The target is a DUF3164 family protein, and the binder is a helical minibinder of 89 residues.

Target sequence: MANIIISKKSIVEAASIVSDELREKADLATQTYNEHYKNGTHTKADKANMQAATTKLAYFINNVVNAVEDEKLCSVFYYAIKASKQAPEVFFRDAMTNSYSLEKLVYLVKSIKSGKCTYSVADMSGSRVFALIDMINDEIDTFTNGAVFDLMNEAKKACEIKLDAGYTQANQLINLCERLGLVEKVKGAGSAKAGTQQYRFIKNDFYNYLADAFKA

Starting binder sequence: MSEKQKEVAEALAALVKKFGNGEATDSQVDDIGTFVDSILKQGIEDEAMKYLKTLLDEDDYKSLANLFEALKKNDDLDPDEIRIALLEN

The two are predicted to dock like this:
């Protein structure tokens, strides 16, 4: 079995491979819309499907393919991919099946040069990752998914927007952090009550990279 | 409207413009829905839509108005349903 090689070159190559796969999907959705349009059978769903596929491709090109060419931005992907223990192309394919997880990682990438990661109404989905950085900066060892929910809703309240009703967004961030090896579930802790599941940080290379890059 | 409410309206207008250009991702479409629902729940629809009319062209404004009506009927729309509501013209 060949070893998994994680380098800027292999990350750039993997991003190109996945962008080609996304282009094939966008081209198919566009062809379907155009054929239905010519036949007079197109629907609003056809157009919505084309838009979803073409924006997914454009998003990946603009925020992944272009970003991995920059050494500092690529370092975020490097540490994330290494921590995930996946081949780079597998990492990107998996990220594209969960676009909300990719958007959080992209927000970290966008934020690395300024060293500040804050909630923003301009990118509400991606900027939710601020809660991870806030907990790292506060040197939190353990936390509940309820604590993450509270952090996210405090930020939304300050922006005068609709609060989250449940733990879906908090759990999505935590699931990303688990996949990236940043946190683990505390065994035997928690209860059937919502918001009480406990987690703790794993201080791996990616954790230390983030702590250094975003230190207050 | 407060300064924060104007900032939300401006962020909403920017996303609706992206949608009109075919450039809005699913999460950006979800954000459009969240902003509209926030405006509805705060009871500031009339004031917000007057301000948004100054920020949007006629087609984008009509698309947004369609979504306001859709979210009044069902406030739990997924991104595909939001896209369809915005395209309702």
């Amino acid at each position: 079995m060949a070893n998994i090689i994680i380098s800027k070159k292999s990350i750039v190559e993997a991003a190109s491979i996945v962008s080609d796969e996304l282009r094939e999907k966008a081209d198919l959705a566009t062809q379907t819309y155009n054929e239905h349009y010519k036949n007079g059978t197109h629907t609003k769903a056809d157009k919505a499907n084309m838009q979803a596929a073409t924006t997914k491709l454009a998003y990946f090109i603009n925020n992944v393919v272009n970003a991995v060419e920059d050494e500092k931005l690529c370092s975020v992907f490097y540490y994330a991919i290494k921590a995930s223990k996946q081949a780079p192309e597998v990492f990107f394919r998996d990220a594209m099946t969960n676009s909300y997880s990719l958007e959080k990682l992209v927000y970290l990438v966008k934020s690395i040069k300024s060293g500040k990661c804050t909630y923003s109404v301009a990118d509400m989905s991606g900027s939710r990752v601020f809660a991870l950085i806030d907990m790292i900066n506060d040197e939190i060892d353990t936390f509940t998914n309820g604590a993450v929910f509270d952090l996210m809703n405090e930020a939304k309240k300050a922006c005068e927007i609709k609060l989250d009703a449940g733990y879906t967004q908090a759990n999505q961030l935590i699931n990303l952090c688990e996949r990236l090896g940043l946190v683990e579930k505390v065994k035997g802790a928690g209860s059937a009550k919502a918001g009480t599941q406990q987690y703790r940080f794993i201080k791996n290379d990616f954790y230390n990279y983030l702590a250094d890059a975003f230190k207050a | 409207m407060s300064e924060k409410q104007k900032e939300v309206a401006e962020a909403l207008a920017a996303l609706v413009k992206k949608f009109g250009n075919g450039e809005a991702t699913d999460s950006q479409v979800d954000d459009i829905g969240t902003f509209v629902d926030s405006i509805l729940k705060q009871g500031i629809e009339d004031e917000a839509m007057k301000y948004l009319k100054t920020l949007l062209d006629e087609d984008d404004y009509k698309s947004l108005a369609n979504l306001f009506e859709a979210l009044k009927k069902n406030d739990d729309l997924d991104p595909d349903e939001i896209r369809i509501a915005l395209l309702e013209n």

The site has a helical part, made of the target's K44 to Y59 stretch with Y100 and E103, and a largely loop part around V121, M124 and E160 to K162. In the starting design, binder helix 5 lies against the K44 to Y59 stretch, helix 2 reaches from Y100 to K162, and helix 1 meets the loops. All structures and binding changes here are computed predictions, not measurements. Mutations always refer to the binder, and each trial builds on the current lead, initially the starting design.

## Trial 1: R83L

Introducing R83L lowers the binder's predicted affinity. In the current lead, R83 on helix 5 rests against the target's A48, Q51 and A52. Leucine is shorter, branched and uncharged, and may not cover the same surface, but the variant cannot be placed reliably enough to tell.

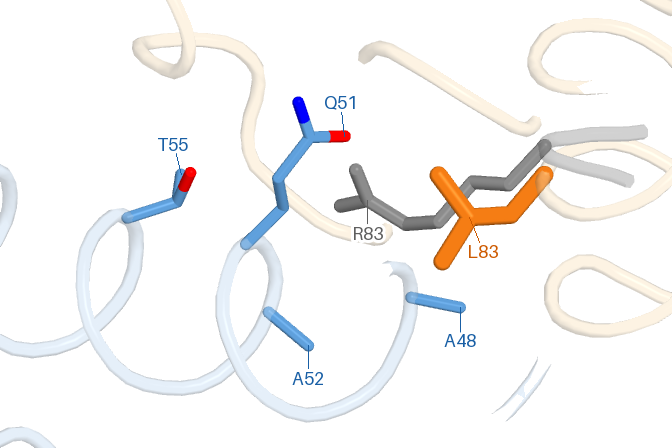
R83L beside target A48, Q51, A52 and T55, with the old side chain in gray, the new one in orange and target residues in blue. Here and below, any dashes link polar atoms that lie close in one sampled model; the description keeps to bonds found in a majority of the models.

## Trial 2: R83Q

After R83Q, predicted binding is reduced. Glutamine is polar and unbranched, yet it too leaves the binding pose uncertain. Polarity alone does not seem to replace arginine against the target helix.

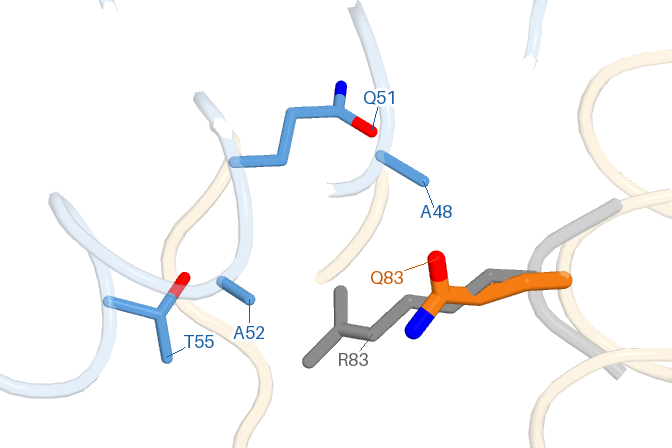
R83Q with target A48, Q51, A52 and T55.

## Trial 3: S38F/L87D

The S38F/L87D variant is predicted to bind far more weakly than the current lead. Binder S38, on helix 2, hydrogen-bonds to the backbone of target K162, while L87, on helix 5, lies against target K47 and A48. Phenylalanine has no hydroxyl to offer, and aspartate puts a charge where a nonpolar contact was. With no dependable pose and both mutations made together, the loss cannot be assigned to either.

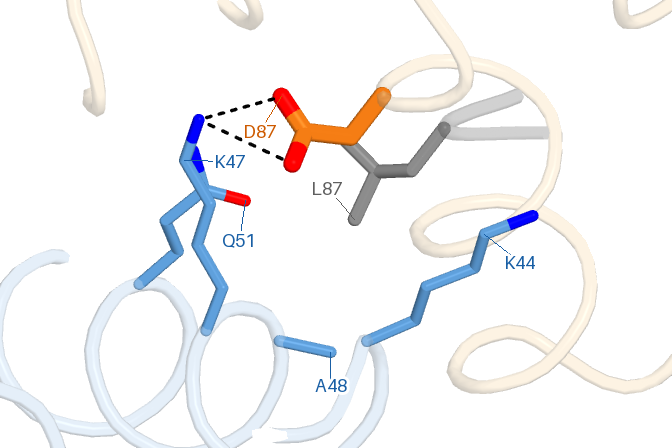
L87D with target K44, K47, A48 and Q51.

## Trial 4: L87Y

Introducing L87Y lowers predicted affinity. The larger, more rigid tyrosine may fit less well than leucine against target K47 and A48, although there is no reliable pose to confirm this. The starting design remains the current lead.

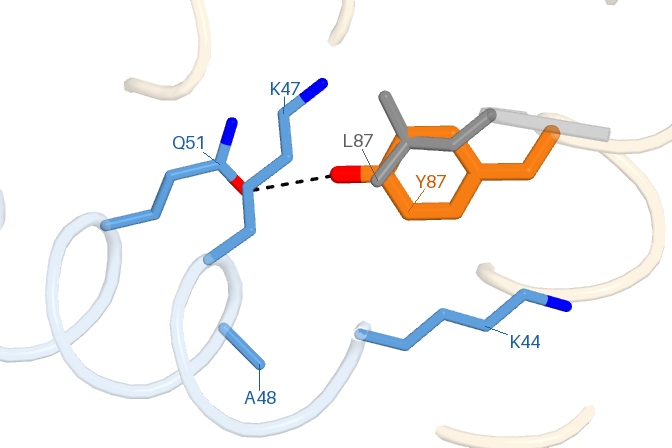
L87Y with target K44, K47, A48 and Q51.

## Trial 5: K41D

After K41D, predicted binding improves. Binder K41, on helix 2, holds a positive charge close to target K162, whereas aspartate sits against that lysine and forms a salt bridge. Exchanging repulsion for attraction is the likely benefit. Elsewhere, binder T25 gains contact with target T55 and binder R83 gains a hydrogen bond to target Q51, while binder L87 loses contact with target A48. K41D is carried forward.

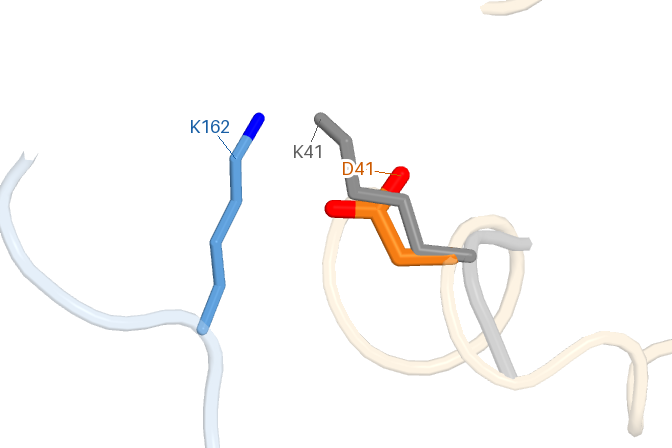
K41D with target K162.

## Trial 6: I84Q

The I84Q variant is expected to bind more weakly than the current lead. I84, on helix 5, fits against target K44 and A45, which glutamine only grazes. The neighbouring binder R83 also loses its packing and hydrogen bond with target Q51. An alanine methyl and the hydrocarbon stem of a lysine probably suit a nonpolar partner better than an amide.

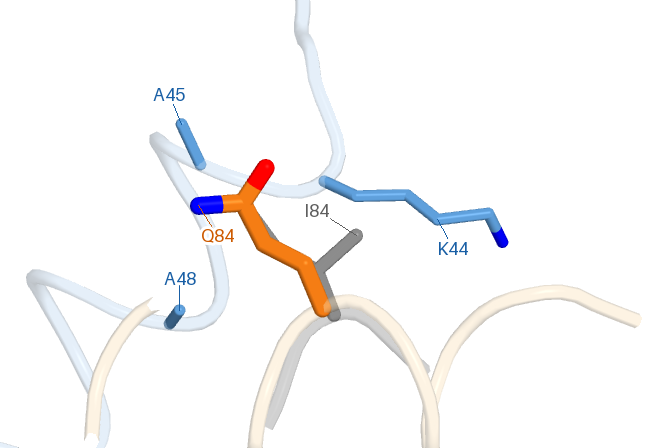
I84Q with target K44, A45 and A48.

## Trial 7: R83M

Introducing R83M sharply lowers predicted affinity. Methionine keeps the contact with target A48 but gives up A52 and Q51, including the hydrogen bond. The binder's loop before helix 2 also adjusts: G22 replaces A24 as the backbone partner of target T55, and T25 gains a hydrogen bond to target E103. A flexible nonpolar chain appears to do only part of arginine's job.

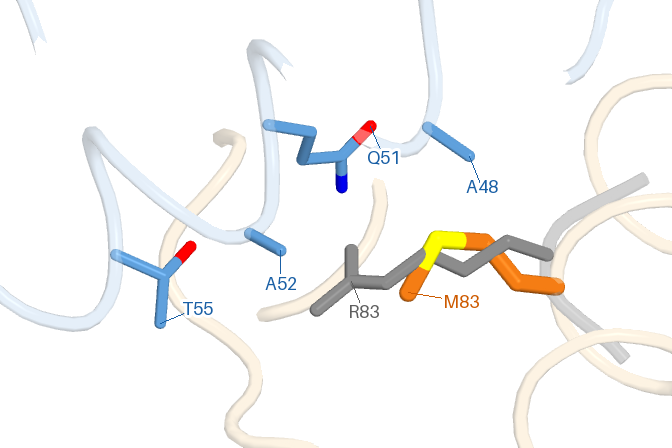
R83M with target A48, Q51, A52 and T55.

## Trial 8: R83K

After R83K, modelled binding is greatly reduced. Lysine preserves the charge but only brushes target A52, and binder A24 and T25 lose their contacts with target T55. Taken with leucine, glutamine and methionine, this suggests that the position depends on arginine's combination of reach and a broad, hydrogen-bonding guanidinium group.

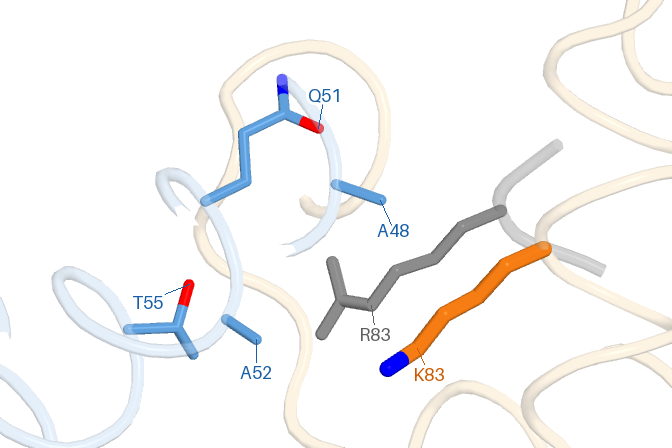
R83K with target A48, Q51, A52 and T55.

## Trial 9: A24V

The A24V variant has weaker predicted binding than the current lead. This loop residue keeps its backbone hydrogen bond to target T55, and the losses appear elsewhere: binder R83 parts from target Q51, and binder E88 loses its salt bridge with target K44. The bulkier valine may shift how the binder sits along the target helix.

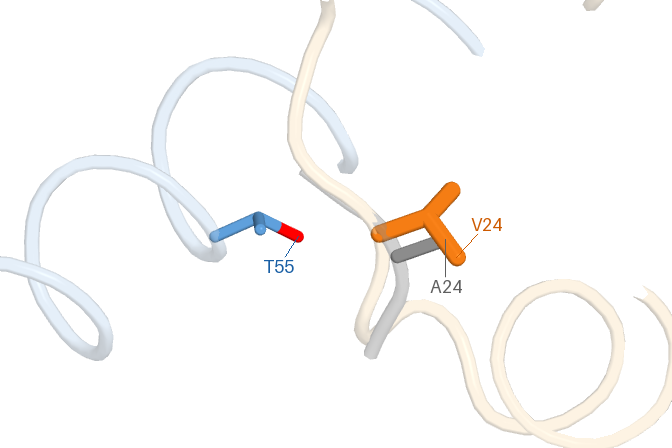
A24V with target T55.

## Trial 10: I84V

Introducing I84V lowers computed affinity. Valine, one carbon smaller, still meets target K44 but no longer reaches A45. Binder L87 regains target A48, but the hydrogen bond from binder R83 to target Q51 disappears, as it does with I84Q. Nonpolar character alone seems insufficient, and isoleucine's size and shape may help position helix 5.

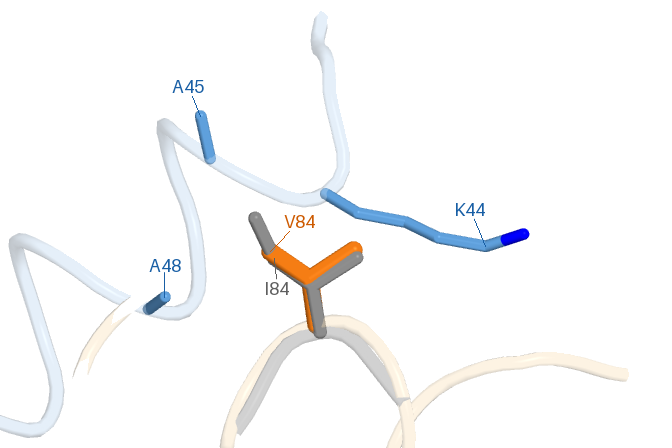
I84V with target K44, A45 and A48.

## Trial 11: Q42K/E88S

After Q42K/E88S, predicted binding improves. On helix 2, Q42 hydrogen-bonds to the backbone of target E160, whereas K42 makes only glancing contact with that residue. In the binder's terminal loop, S88 replaces the salt bridge to target K44 with a hydrogen bond. Binder D41 also loses its salt bridge with target K162.

These contacts do not explain the gain. A lysine near the acidic E160 could offer longer-range attraction, but neither mutation is tested alone. Both join K41D in the current lead.

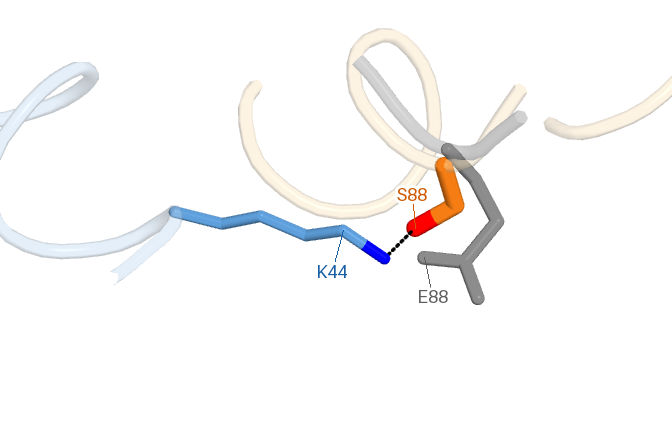
E88S with target K44.

## Trial 12: F19I

The F19I variant is predicted to bind less tightly than the current lead. F19, on helix 1, leans against target Q51, which isoleucine scarcely reaches. Binder A24 and T25 lose their contacts with target T55, and binder R83 loses target A48. New contacts, including a salt bridge from binder D37 to target K162, apparently do not compensate. The ring may both cover Q51 and support the nearby binder loop.

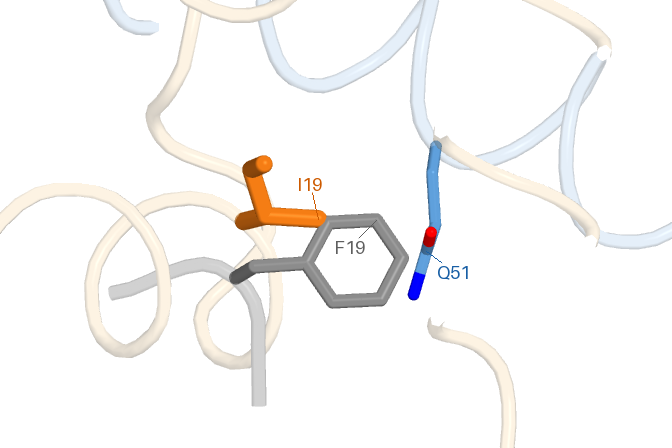
F19I with target Q51.

## Trial 13: S38L/L87F

Introducing S38L/L87F greatly lowers predicted affinity. F87 spreads over target K47, A48 and Q51, where leucine meets only K47. L38 stays against target I161 but lacks serine's hydrogen bond to the K162 backbone, and binder V8 and F35 both come away from I161.

Both variants that replace S38 fare very poorly, which is consistent with a need for a small polar residue there. Both also change L87, however, and L87Y is unfavorable by itself, so the cause remains unresolved.

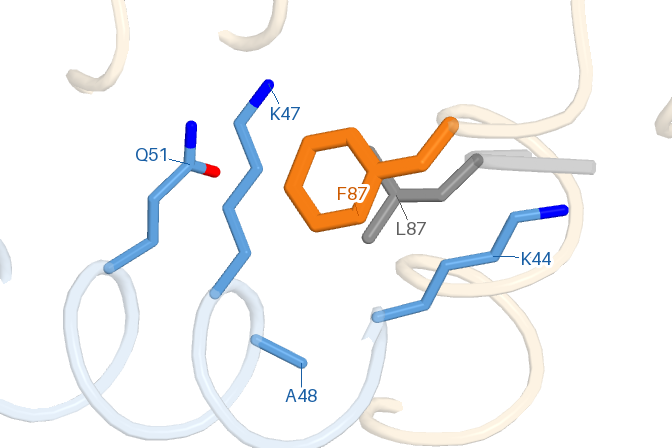
L87F with target K44, K47, A48 and Q51.

## Trial 14: D80F

After D80F, predicted binding is much stronger. D80, on helix 5, has no consistent contact with the target, while phenylalanine settles onto target A45 and A48. These alanines lie about a helical turn apart and offer a low, nonpolar surface that suits a ring better than a carboxylate. Burying that surface probably accounts for the gain. D80F is carried forward.

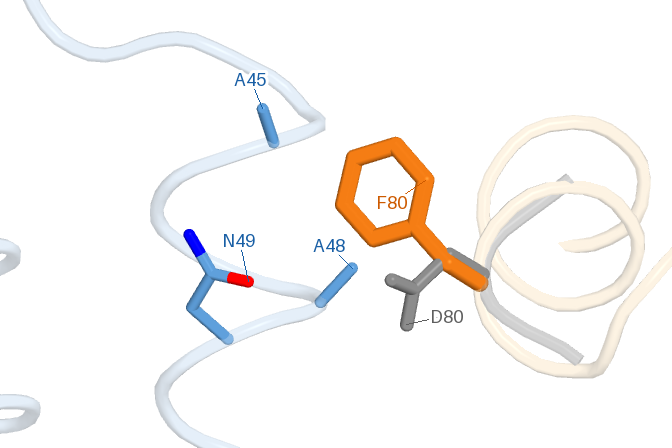
D80F with target A45, A48 and N49.

## Trial 15: A24Y

The A24Y variant has far weaker modelled binding than the current lead. Tyrosine keeps the backbone hydrogen bond to target T55 and adds a hydrogen bond to Q51. However, binder F19, T25 and S27 lose their packing against target Q51, T55 and E103, respectively. As with valine, a larger residue here seems to disturb the surrounding fit.

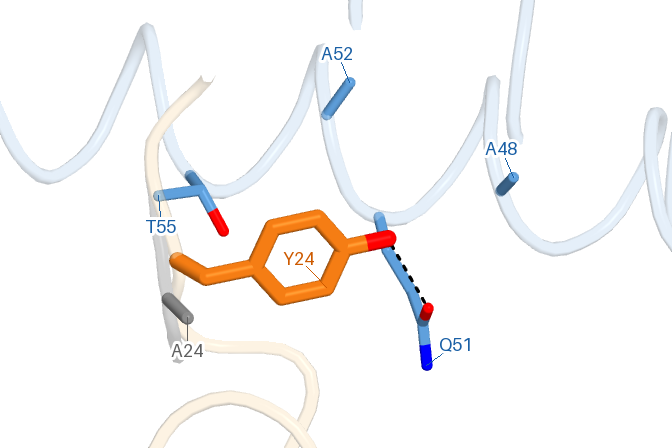
A24Y with target A48, Q51, A52 and T55.

## Trial 16: P79F

Introducing P79F sharply lowers expected affinity. P79, on helix 5, only skims target Y100, so its direct contact does little to explain the drop, and the variant has no trustworthy pose. Proline may set the local backbone shape, or there may be too little room for phenylalanine.

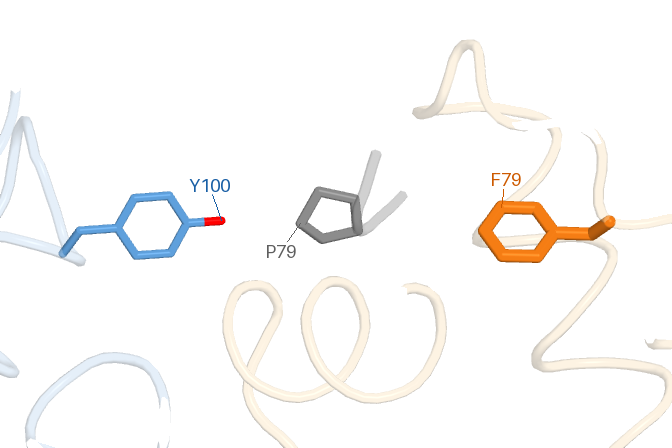
P79F, laid onto the earlier design's pose, with target Y100.

## Trial 17: F35N

After F35N, predicted binding is about unchanged. F35, on helix 2, contacts the nonpolar target residues V121, M124 and I161, whereas asparagine makes only faint contact with V121 and M124. Binder S38 also loses I161. Gains elsewhere may offset this: binder K4 meets target C159, binder A11 meets target V121, and binder D31 hydrogen-bonds to target S125. The current lead keeps F35.

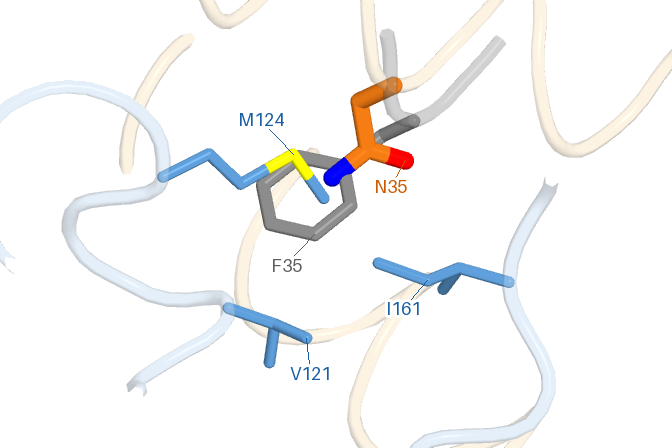
F35N with target V121, M124 and I161.

## The resulting design

The best design overall carries K41D/Q42K/D80F/E88S. It is predicted to bind far better than the starting design, and its interface is modelled with confidence.

Final binder sequence: MSEKQKEVAEALAALVKKFGNGEATDSQVDDIGTFVDSILDKGIEDEAMKYLKTLLDEDDYKSLANLFEALKKNDDLDPFEIRIALLSN

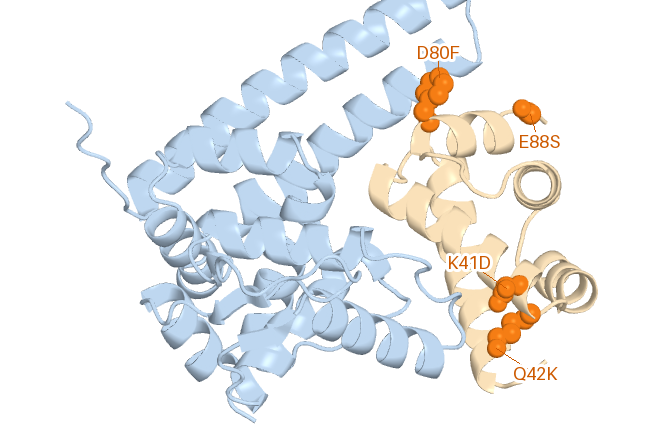
The whole final complex, with the target in pale blue, the binder in pale orange and the side chains that differ from the start as orange spheres.

## What the target wants

Along the target helix from K44 to A52, the predictions favor close nonpolar packing around an arginine. Binder F80 covers target A45 and A48, and binder R83 spans A48, Q51 and A52 while hydrogen-bonding to Q51. Around them, the binder does best with isoleucine at 84, leucine at 87 and phenylalanine at 19.

In the middle of the site, they favor a small residue at binder position 24, whose backbone bonds to target T55, and retaining proline at 79. Binder S27 and D30 supply hydrogen bonds to target E103 and Y100, though neither is varied.

Beside target K162, they favor aspartate over lysine at binder position 41, and possibly a small hydrogen-bonding residue at 38. Binder K42 and S88 are supported only as a pair. Position 35 tolerates asparagine despite its nonpolar surroundings.

The predictions argue against replacing binder R83, even with lysine, and against enlarging A24, shortening I84 or making it polar, or restoring the positive charge at 41. They also give no reason to add a new contact, such as the hydrogen bond from Y24, at the expense of the packing around it.